# Minibinder design against an Actinomycetes acetyltransferase

Target acetyltransferase: MDIRLATKADQERLYEICVLTGDSGKDATGIFEQPDLLGDIWVGPYLHLSPEHCFVVQNQTGQALGYCIATLDTTSFETVAGATWWPEKQLSYTKPDEAQKENWSRDERLTHLIHNPLQSPSEFLEDFPSHAHINLVAEMQGKGWGKKLMTTMEDSLRSAGSVGVHLILSSKNLDALAFYQAIGYHVIFERDGQIGVAKKL

Starting binder: MKRLFKNPLAYDRYLDAIEKRRPGLEDEVRRVRNTAEQGFRRYEKKRRAGDDVDDEELDRLERELLRNLRALIRAIWDR

The predicted pose of the binder on its target:
Amino acid sequence: MDIRLATKADQERLYEICVLTGDSGKDATGIFEQPDLLGDIWVGPYLHLSPEHCFVVQNQTGQALGYCIATLDTTSFETVAGATWWPEKQLSYTKPDEAQKENWSRDERLTHLIHNPLQSPSEFLEDFPSHAHINLVAEMQGKGWGKKLMTTMEDSLRSAGSVGVHLILSSKNLDALAFYQAIGYHVIFERDGQIGVAKKL
Amino acid sequence: MKRLFKNPLAYDRYLDAIEKRRPGLEDEVRRVRNTAEQGFRRYEKKRRAGDDVDDEELDRLERELLRNLRALIRAIWDR
């Protein structure tokens, strides 16, 4: 097991890991009918726009078993993704009918996010301009690899001049919250079913 | 109409990050930066004058910016 930069060859596998952890940290296999939907929201933009801050933990055959993907400056990332990534994906995914929101499928709730991309709350971006996502397959959890991935990502961001990093997680994912707090992250907000955690770098 | 030129600092910060970490992309970065600067200058001139944002030169600059951004992103992805 070792940690390396993600490459374009990892994209399919990282999309798979995103699904394996995509139900508030639990396996989302079979929940979504469109196989690339989760990855197109939470993996692809980072690999394509910010690959220098994207890392994988791999086995001896080079297969990724977890990732930590990040971007240096959230405002610039959201601007560039809004100009390039999101418009392209909006052509691939049908906008759900807003009048039927109470009846949206799980897929439709996510395609709504394709058409209304999430943004980090701006009041935290001066102190915590970077942001990241981390996921490991179940068999890799609880073995210290999550901490090693986060440290690698933090060192990369710090070396690039970042003063802080945040992550946003589902308020239902209490295991992830405990993990972040154990490695020095603190809660910066709790709203709309989401928790933001952050660390100065 | 939402214009791509309303936040020029975001493009500069993104391009600065690429330049620090990615040698060999200087031409791609320069093209994005130059187009963004041209677009921002024209957008600000129109906005300060109270003019309609429906402007053929802004449309052209926006298409050029997108072309240059996509070329930069492709170059990053291929290396």

All structures and binding effects described here are predicted by computation, not measured in a laboratory.

## The binder's first and third helices

The first variant changes binder arginine 21 to histidine and is computed to be about neutral. Arg21, in helix 1, lies against target Glu52; histidine keeps that contact and also reaches target Ala160. A long, positively charged side chain seems unnecessary here, and the starting design stays.

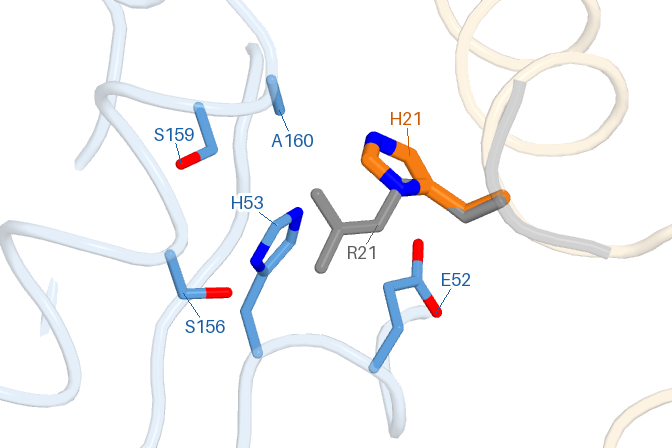
Arginine 21 to histidine near target Glu52 and Ala160, with the old side chain gray, the new one orange and target residues blue. Dashes in these pictures mark polar contacts in a single prediction; the discussion ignores those that don't recur across predictions.

Four binder edits together, leucine 4 to glutamine, isoleucine 18 to valine, leucine 66 to glutamine and arginine 70 to glycine, make little computed difference and are not kept. Gln4, in a loop, rests on target Ala83 as leucine does, while Gln66 in helix 3 only grazes it. Positions 18 and 70 have little target contact before or after.

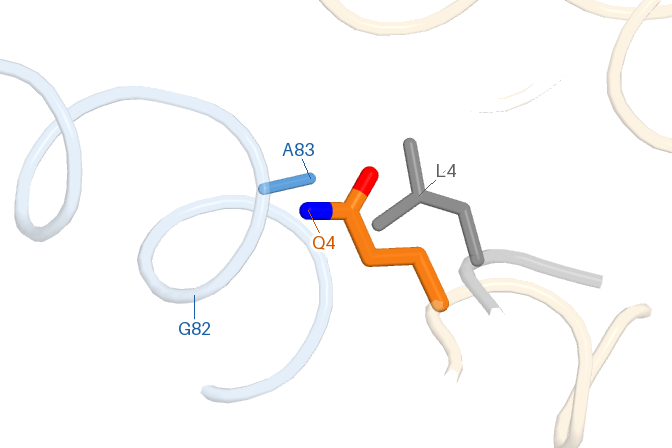
Leucine 4 to glutamine beside target Gly82 and Ala83.

Changing binder tryptophan 77 to tyrosine is computed to be unfavorable. In helix 3, Trp77 packs against target Lys8, Gln11, Leu47 and His48. Tyrosine trades the Gln11 packing for a hydrogen bond and keeps the rest, which suggests that the broader tryptophan ring is worth more than the added polar contact.

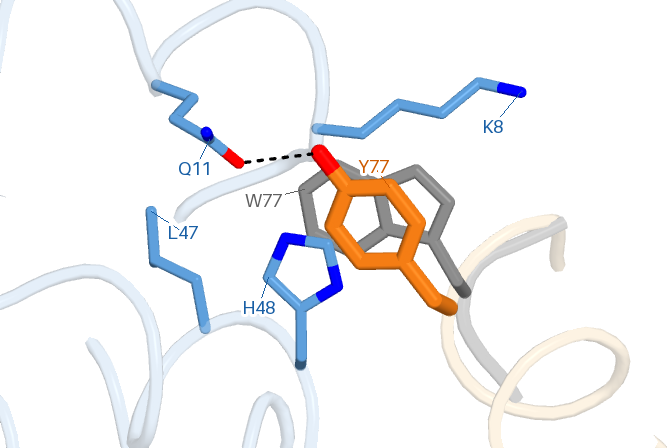
Tryptophan 77 to tyrosine among target Lys8, Gln11, Leu47 and His48.

Binder asparagine 7 to glutamine is computed to be neutral and is set aside. This loop residue goes from brushing target Thr75 and Thr79 to hydrogen bonding with Thr79. An exposed bond may gain little over bonding to water.

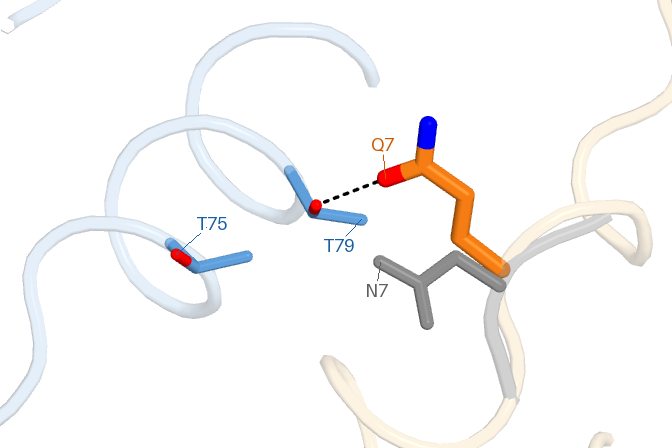
Asparagine 7 to glutamine near target Thr75 and Thr79.

Pairing isoleucine 18 to valine with arginine 21 to leucine in binder helix 1 also leaves the prediction about level. Val18 loses a faint contact with target Glu52, while Leu21 still packs there without any charge. Binder Lys20 gains a hydrogen bond to the target's Ala160 backbone, but the starting design remains the best design so far.

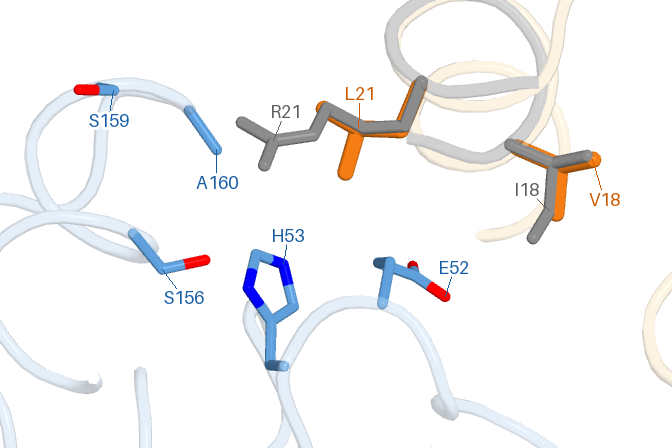
Arginine 21 to leucine and isoleucine 18 to valine, with target Glu52, His53 and Ala160.

Binder isoleucine 76 to leucine is computed to be favorable and is carried forward. The contacts do not explain it: Ile76 packs against target Pro51, Leu76 only skims Leu49 and Pro51, and binder Trp77 loses its contact with target Gln11. Leucine's greater preference for helices may suit helix 3.

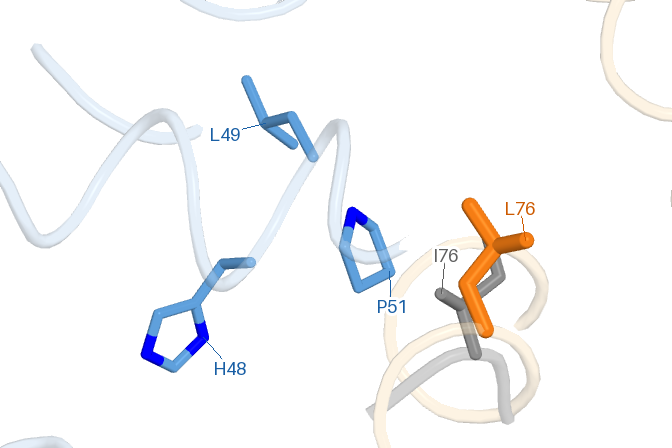
Isoleucine 76 to leucine beside target His48, Leu49 and Pro51.

## Helix 1 and the binder's outer positions

With binder tyrosine 14 to leucine and arginine 21 to histidine, the computed effect is strongly unfavorable, and no reliable binding arrangement emerges. In the best design so far, Tyr14 in helix 1 hydrogen bonds to the backbone of target Leu49 and packs against target Val80. Leucine cannot make that bond. Since His21 alone is tolerated in the starting design, position 14 is the likelier cause.

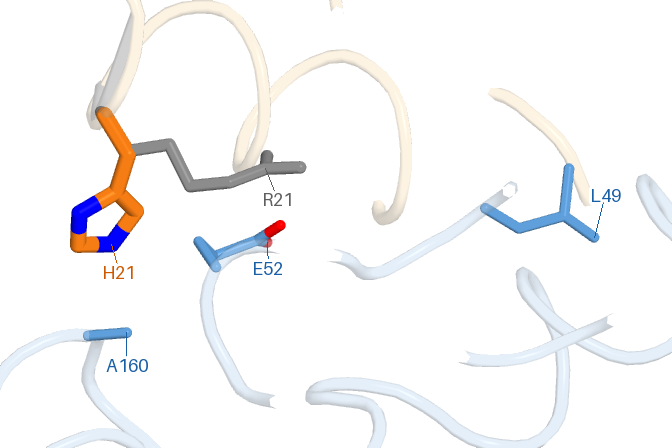
Arginine 21 to histidine near target Leu49, Glu52 and Ala160, with the variant laid onto the earlier design's pose.

Binder alanine 36 to leucine with aspartate 54 to glutamate is computed to be favorable, giving a new best design so far. Neither position, in helix 2 and a loop respectively, touches the target steadily before or after. Binder Trp77 gains contacts with target Thr7 and Pro51, so the effect may be indirect, and neither edit can be credited alone.

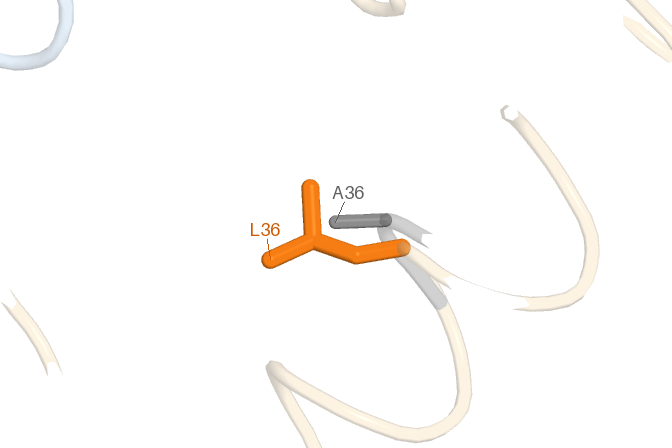
Alanine 36 to leucine, with no target residue close enough to draw.

Binder lysine 2 to glutamine with lysine 46 to leucine brings no clear computed change and is dropped. These loop and helix 2 positions also lack steady target contact. Elsewhere, gains and losses may cancel: binder Tyr14 adds contacts with target Leu49 and Ser76, while binder Arg22 loses its salt bridge to target Glu52.

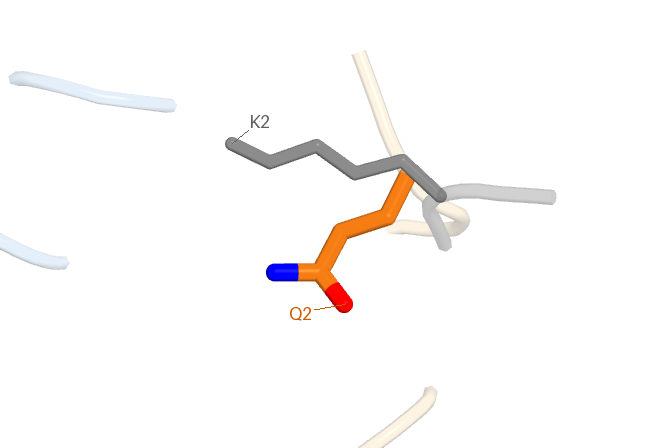
Lysine 2 to glutamine, with no target residue within drawing range.

The prediction also holds steady for tyrosine 11 to tryptophan with lysine 20 to serine, both in binder helix 1, and neither is kept. Trp11 preserves tyrosine's packing against target Thr79 and Val80 and extends to Ala83, while position 20 stays clear of the target. This patch appears to accept either aromatic ring.

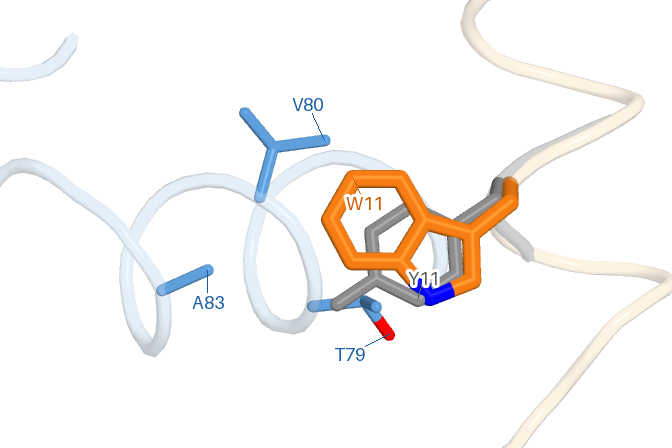
Tyrosine 11 to tryptophan against target Thr79, Val80 and Ala83.

Binder isoleucine 73 to methionine with tryptophan 77 to arginine is computed to be strongly unfavorable. Met73 keeps isoleucine's contacts with target Leu49 and Thr84. Arg77 hydrogen bonds to and packs against target His48 but gives up Thr7, Lys8, Leu47 and Pro51, and binder Arg21 and Arg22 lose contacts with target Glu52. The missing ring is a plausible cause, though methionine may contribute.

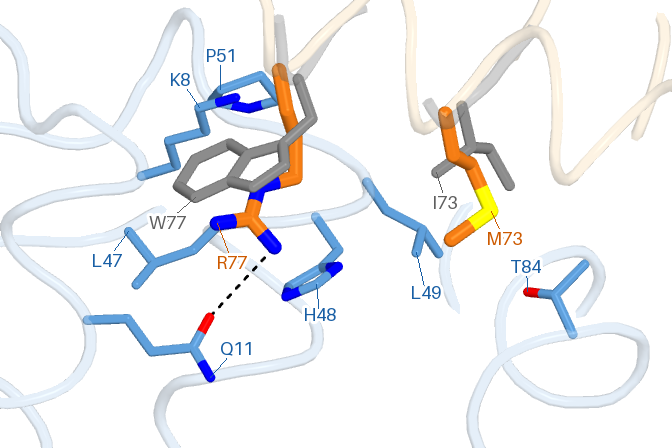
Tryptophan 77 to arginine and isoleucine 73 to methionine, with target Lys8, His48, Leu49 and Thr84.

The next variant combines binder asparagine 7 to aspartate, arginine 21 to histidine, arginine 22 to tyrosine and arginine 63 to alanine. It is computed to be favorable, and all four edits carry forward. Both Arg21 and Arg22 have salt bridges to target Glu52 beforehand; afterward His21 packs against it, and Tyr22, in the loop after helix 1, packs against it and hydrogen bonds to its side chain and backbone. Asp7 loses a hydrogen bond to target Thr79, and position 63 stays out of contact. Tyr22 may hold Glu52 more precisely than a flexible arginine, but no variant isolates it.

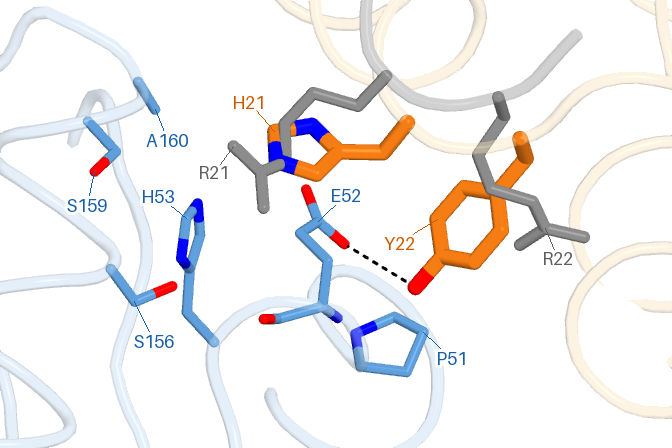
Arginine 21 to histidine and arginine 22 to tyrosine around target Pro51, Glu52 and His53.

## The target surface around His48 and Leu49

On its own, binder tryptophan 77 to arginine is computed to be unfavorable. Arginine retains target His48 but loses Lys8, Gln11 and Leu47. A narrow chain probably covers this surface poorly, and its positive charge may sit badly near Lys8.

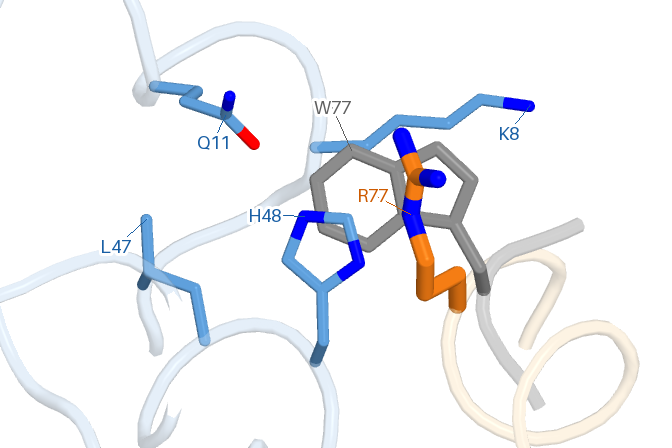
Tryptophan 77 to arginine among target Lys8, Gln11, Leu47 and His48.

Binder tyrosine 14 to alanine is computed to be strongly unfavorable. The hydrogen bond to the target's Leu49 backbone disappears, along with packing on Leu49 and Val80. The binder shifts, placing Ala14 against target Thr79 and pulling binder Tyr11 off Thr79 and Val80. Tyr14 thus seems to position the whole helix.

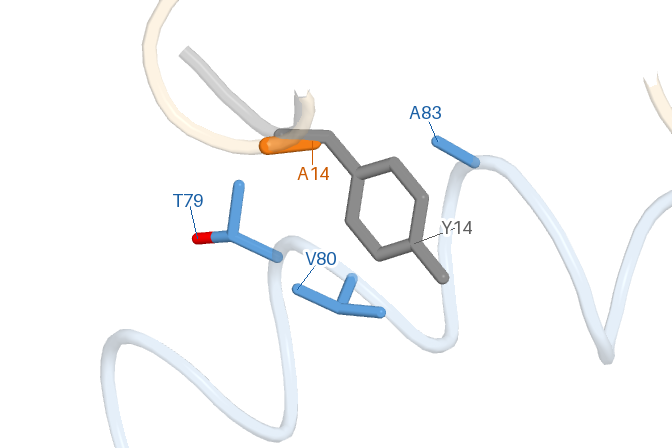
Tyrosine 14 to alanine near target Thr79, Val80 and Ala83, with the old binder laid onto the new pose.

For binder arginine 13 to tyrosine with tyrosine 14 to threonine, the computed result is again strongly unfavorable, with no dependable placement on the target. Tyr13 cannot reproduce arginine's salt bridge to target Asp73, and threonine is probably too short to reach the target's Leu49 backbone. The cost of position 13 cannot be separated out.

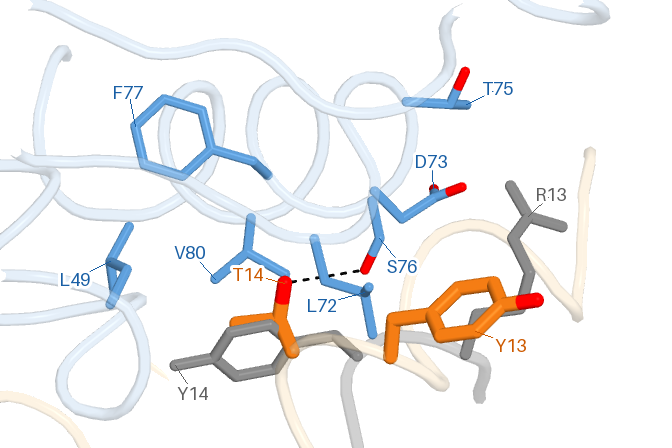
Tyrosine 14 to threonine and arginine 13 to tyrosine, with target Leu49, Asp73 and Val80.

Binder tyrosine 14 to isoleucine, made alone, is computed to be strongly unfavorable and leaves the binder's position uncertain. Hydrophobic character alone evidently does not replace Tyr14 against target Leu49 and Val80. The ring, the hydroxyl or both may be needed.

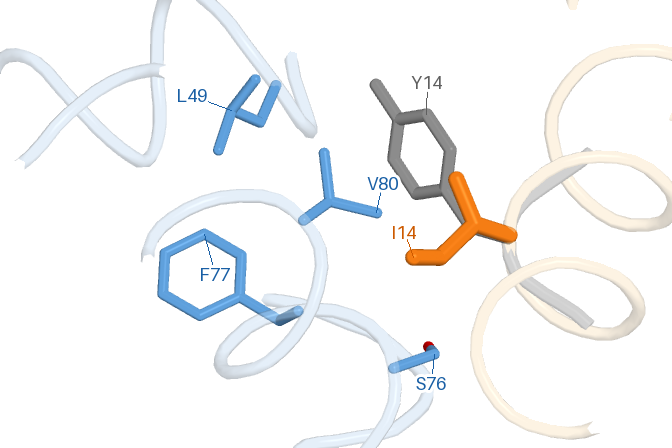
Tyrosine 14 to isoleucine near target Leu49 and Val80, with the variant laid onto the earlier design's pose.

Combining binder histidine 21 to glutamine, tyrosine 22 to phenylalanine, isoleucine 73 to leucine and tryptophan 77 to arginine is computed to be strongly unfavorable. No trustworthy complex is predicted, so the new contacts are unknown. Arg77 is costly even alone, and Phe22 lacks a hydroxyl to offer target Glu52, but the other edits may share the blame.

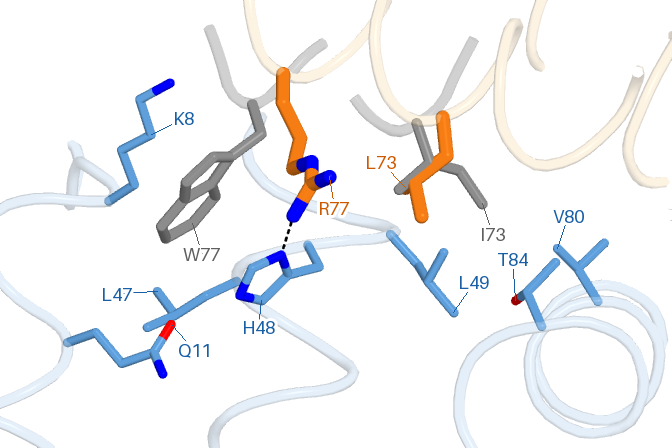
Isoleucine 73 to leucine and tryptophan 77 to arginine, with target Lys8, His48, Leu49 and Thr84.

Binder alanine 10 to histidine, arginine 13 to histidine, tryptophan 77 to tyrosine and aspartate 78 to glutamate together are computed to be strongly unfavorable. The binder shifts, and position 10 leaves target Ser76 and Thr79. The salt bridges from binder Arg13 to target Asp73 and from binder Asp78 to target Lys8 both vanish, while Tyr77 keeps only Lys8 and His48. Tyr77 is unfavorable alone in the starting design, and the other losses may compound it.

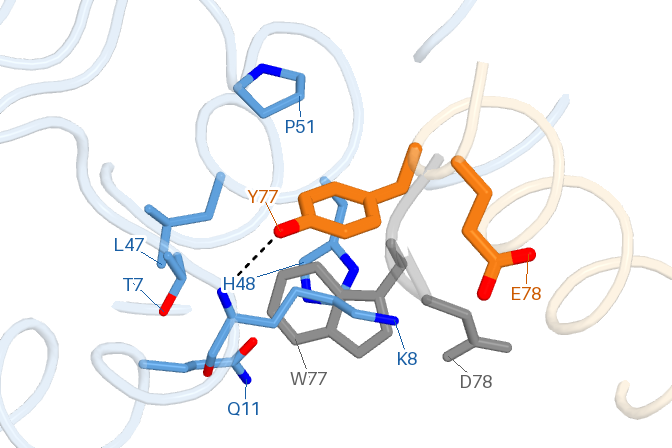
Tryptophan 77 to tyrosine and aspartate 78 to glutamate near target Lys8, Leu47 and His48.

## The whole interface

The best design overall carries Asp7, His21, Tyr22, Leu36, Glu54, Ala63 and Leu76. It is computed to be far more favorable than the start, and its interface is predicted with confidence.

Final binder: MKRLFKDPLAYDRYLDAIEKHYPGLEDEVRRVRNTLEQGFRRYEKKRRAGDDVEDEELDRLEAELLRNLRALIRALWDR

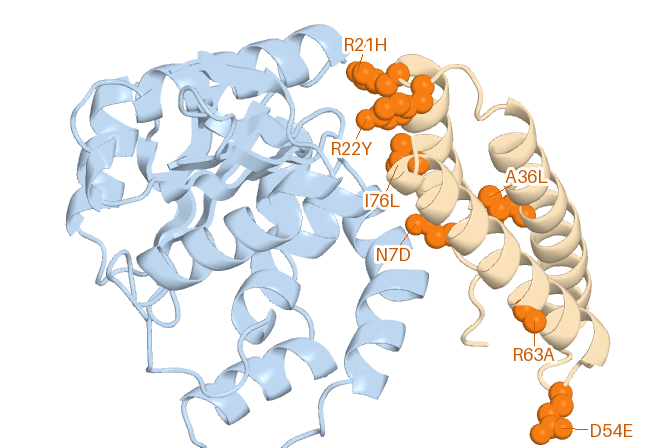
The final complex, with the target pale blue, the binder pale orange and side chains that differ from the start as orange spheres.

The predictions favor two aromatic anchors on the binder: tyrosine at 14, bonding to the target's Leu49 backbone and packing against Leu49 and Val80, and tryptophan at 77, covering target Lys8, Gln11, Leu47 and His48. They also favor leucine over isoleucine at binder position 76, beside target Pro51. Binder His21 and Tyr22 suit target Glu52, although their benefit is seen only within a group of edits.

In support, the favored design keeps an aromatic residue at 11, a small Ala10, and hydrophobic Leu66, Leu69 and Ile73, which between them cover target Leu49 and the helix from Ser76 to Thr84. Binder Arg13 and Asp78 pair with target Asp73 and Lys8, but neither is tested alone.

The predictions argue against small or aliphatic residues at binder position 14, and against tyrosine or arginine at 77, even where these offer a new hydrogen bond.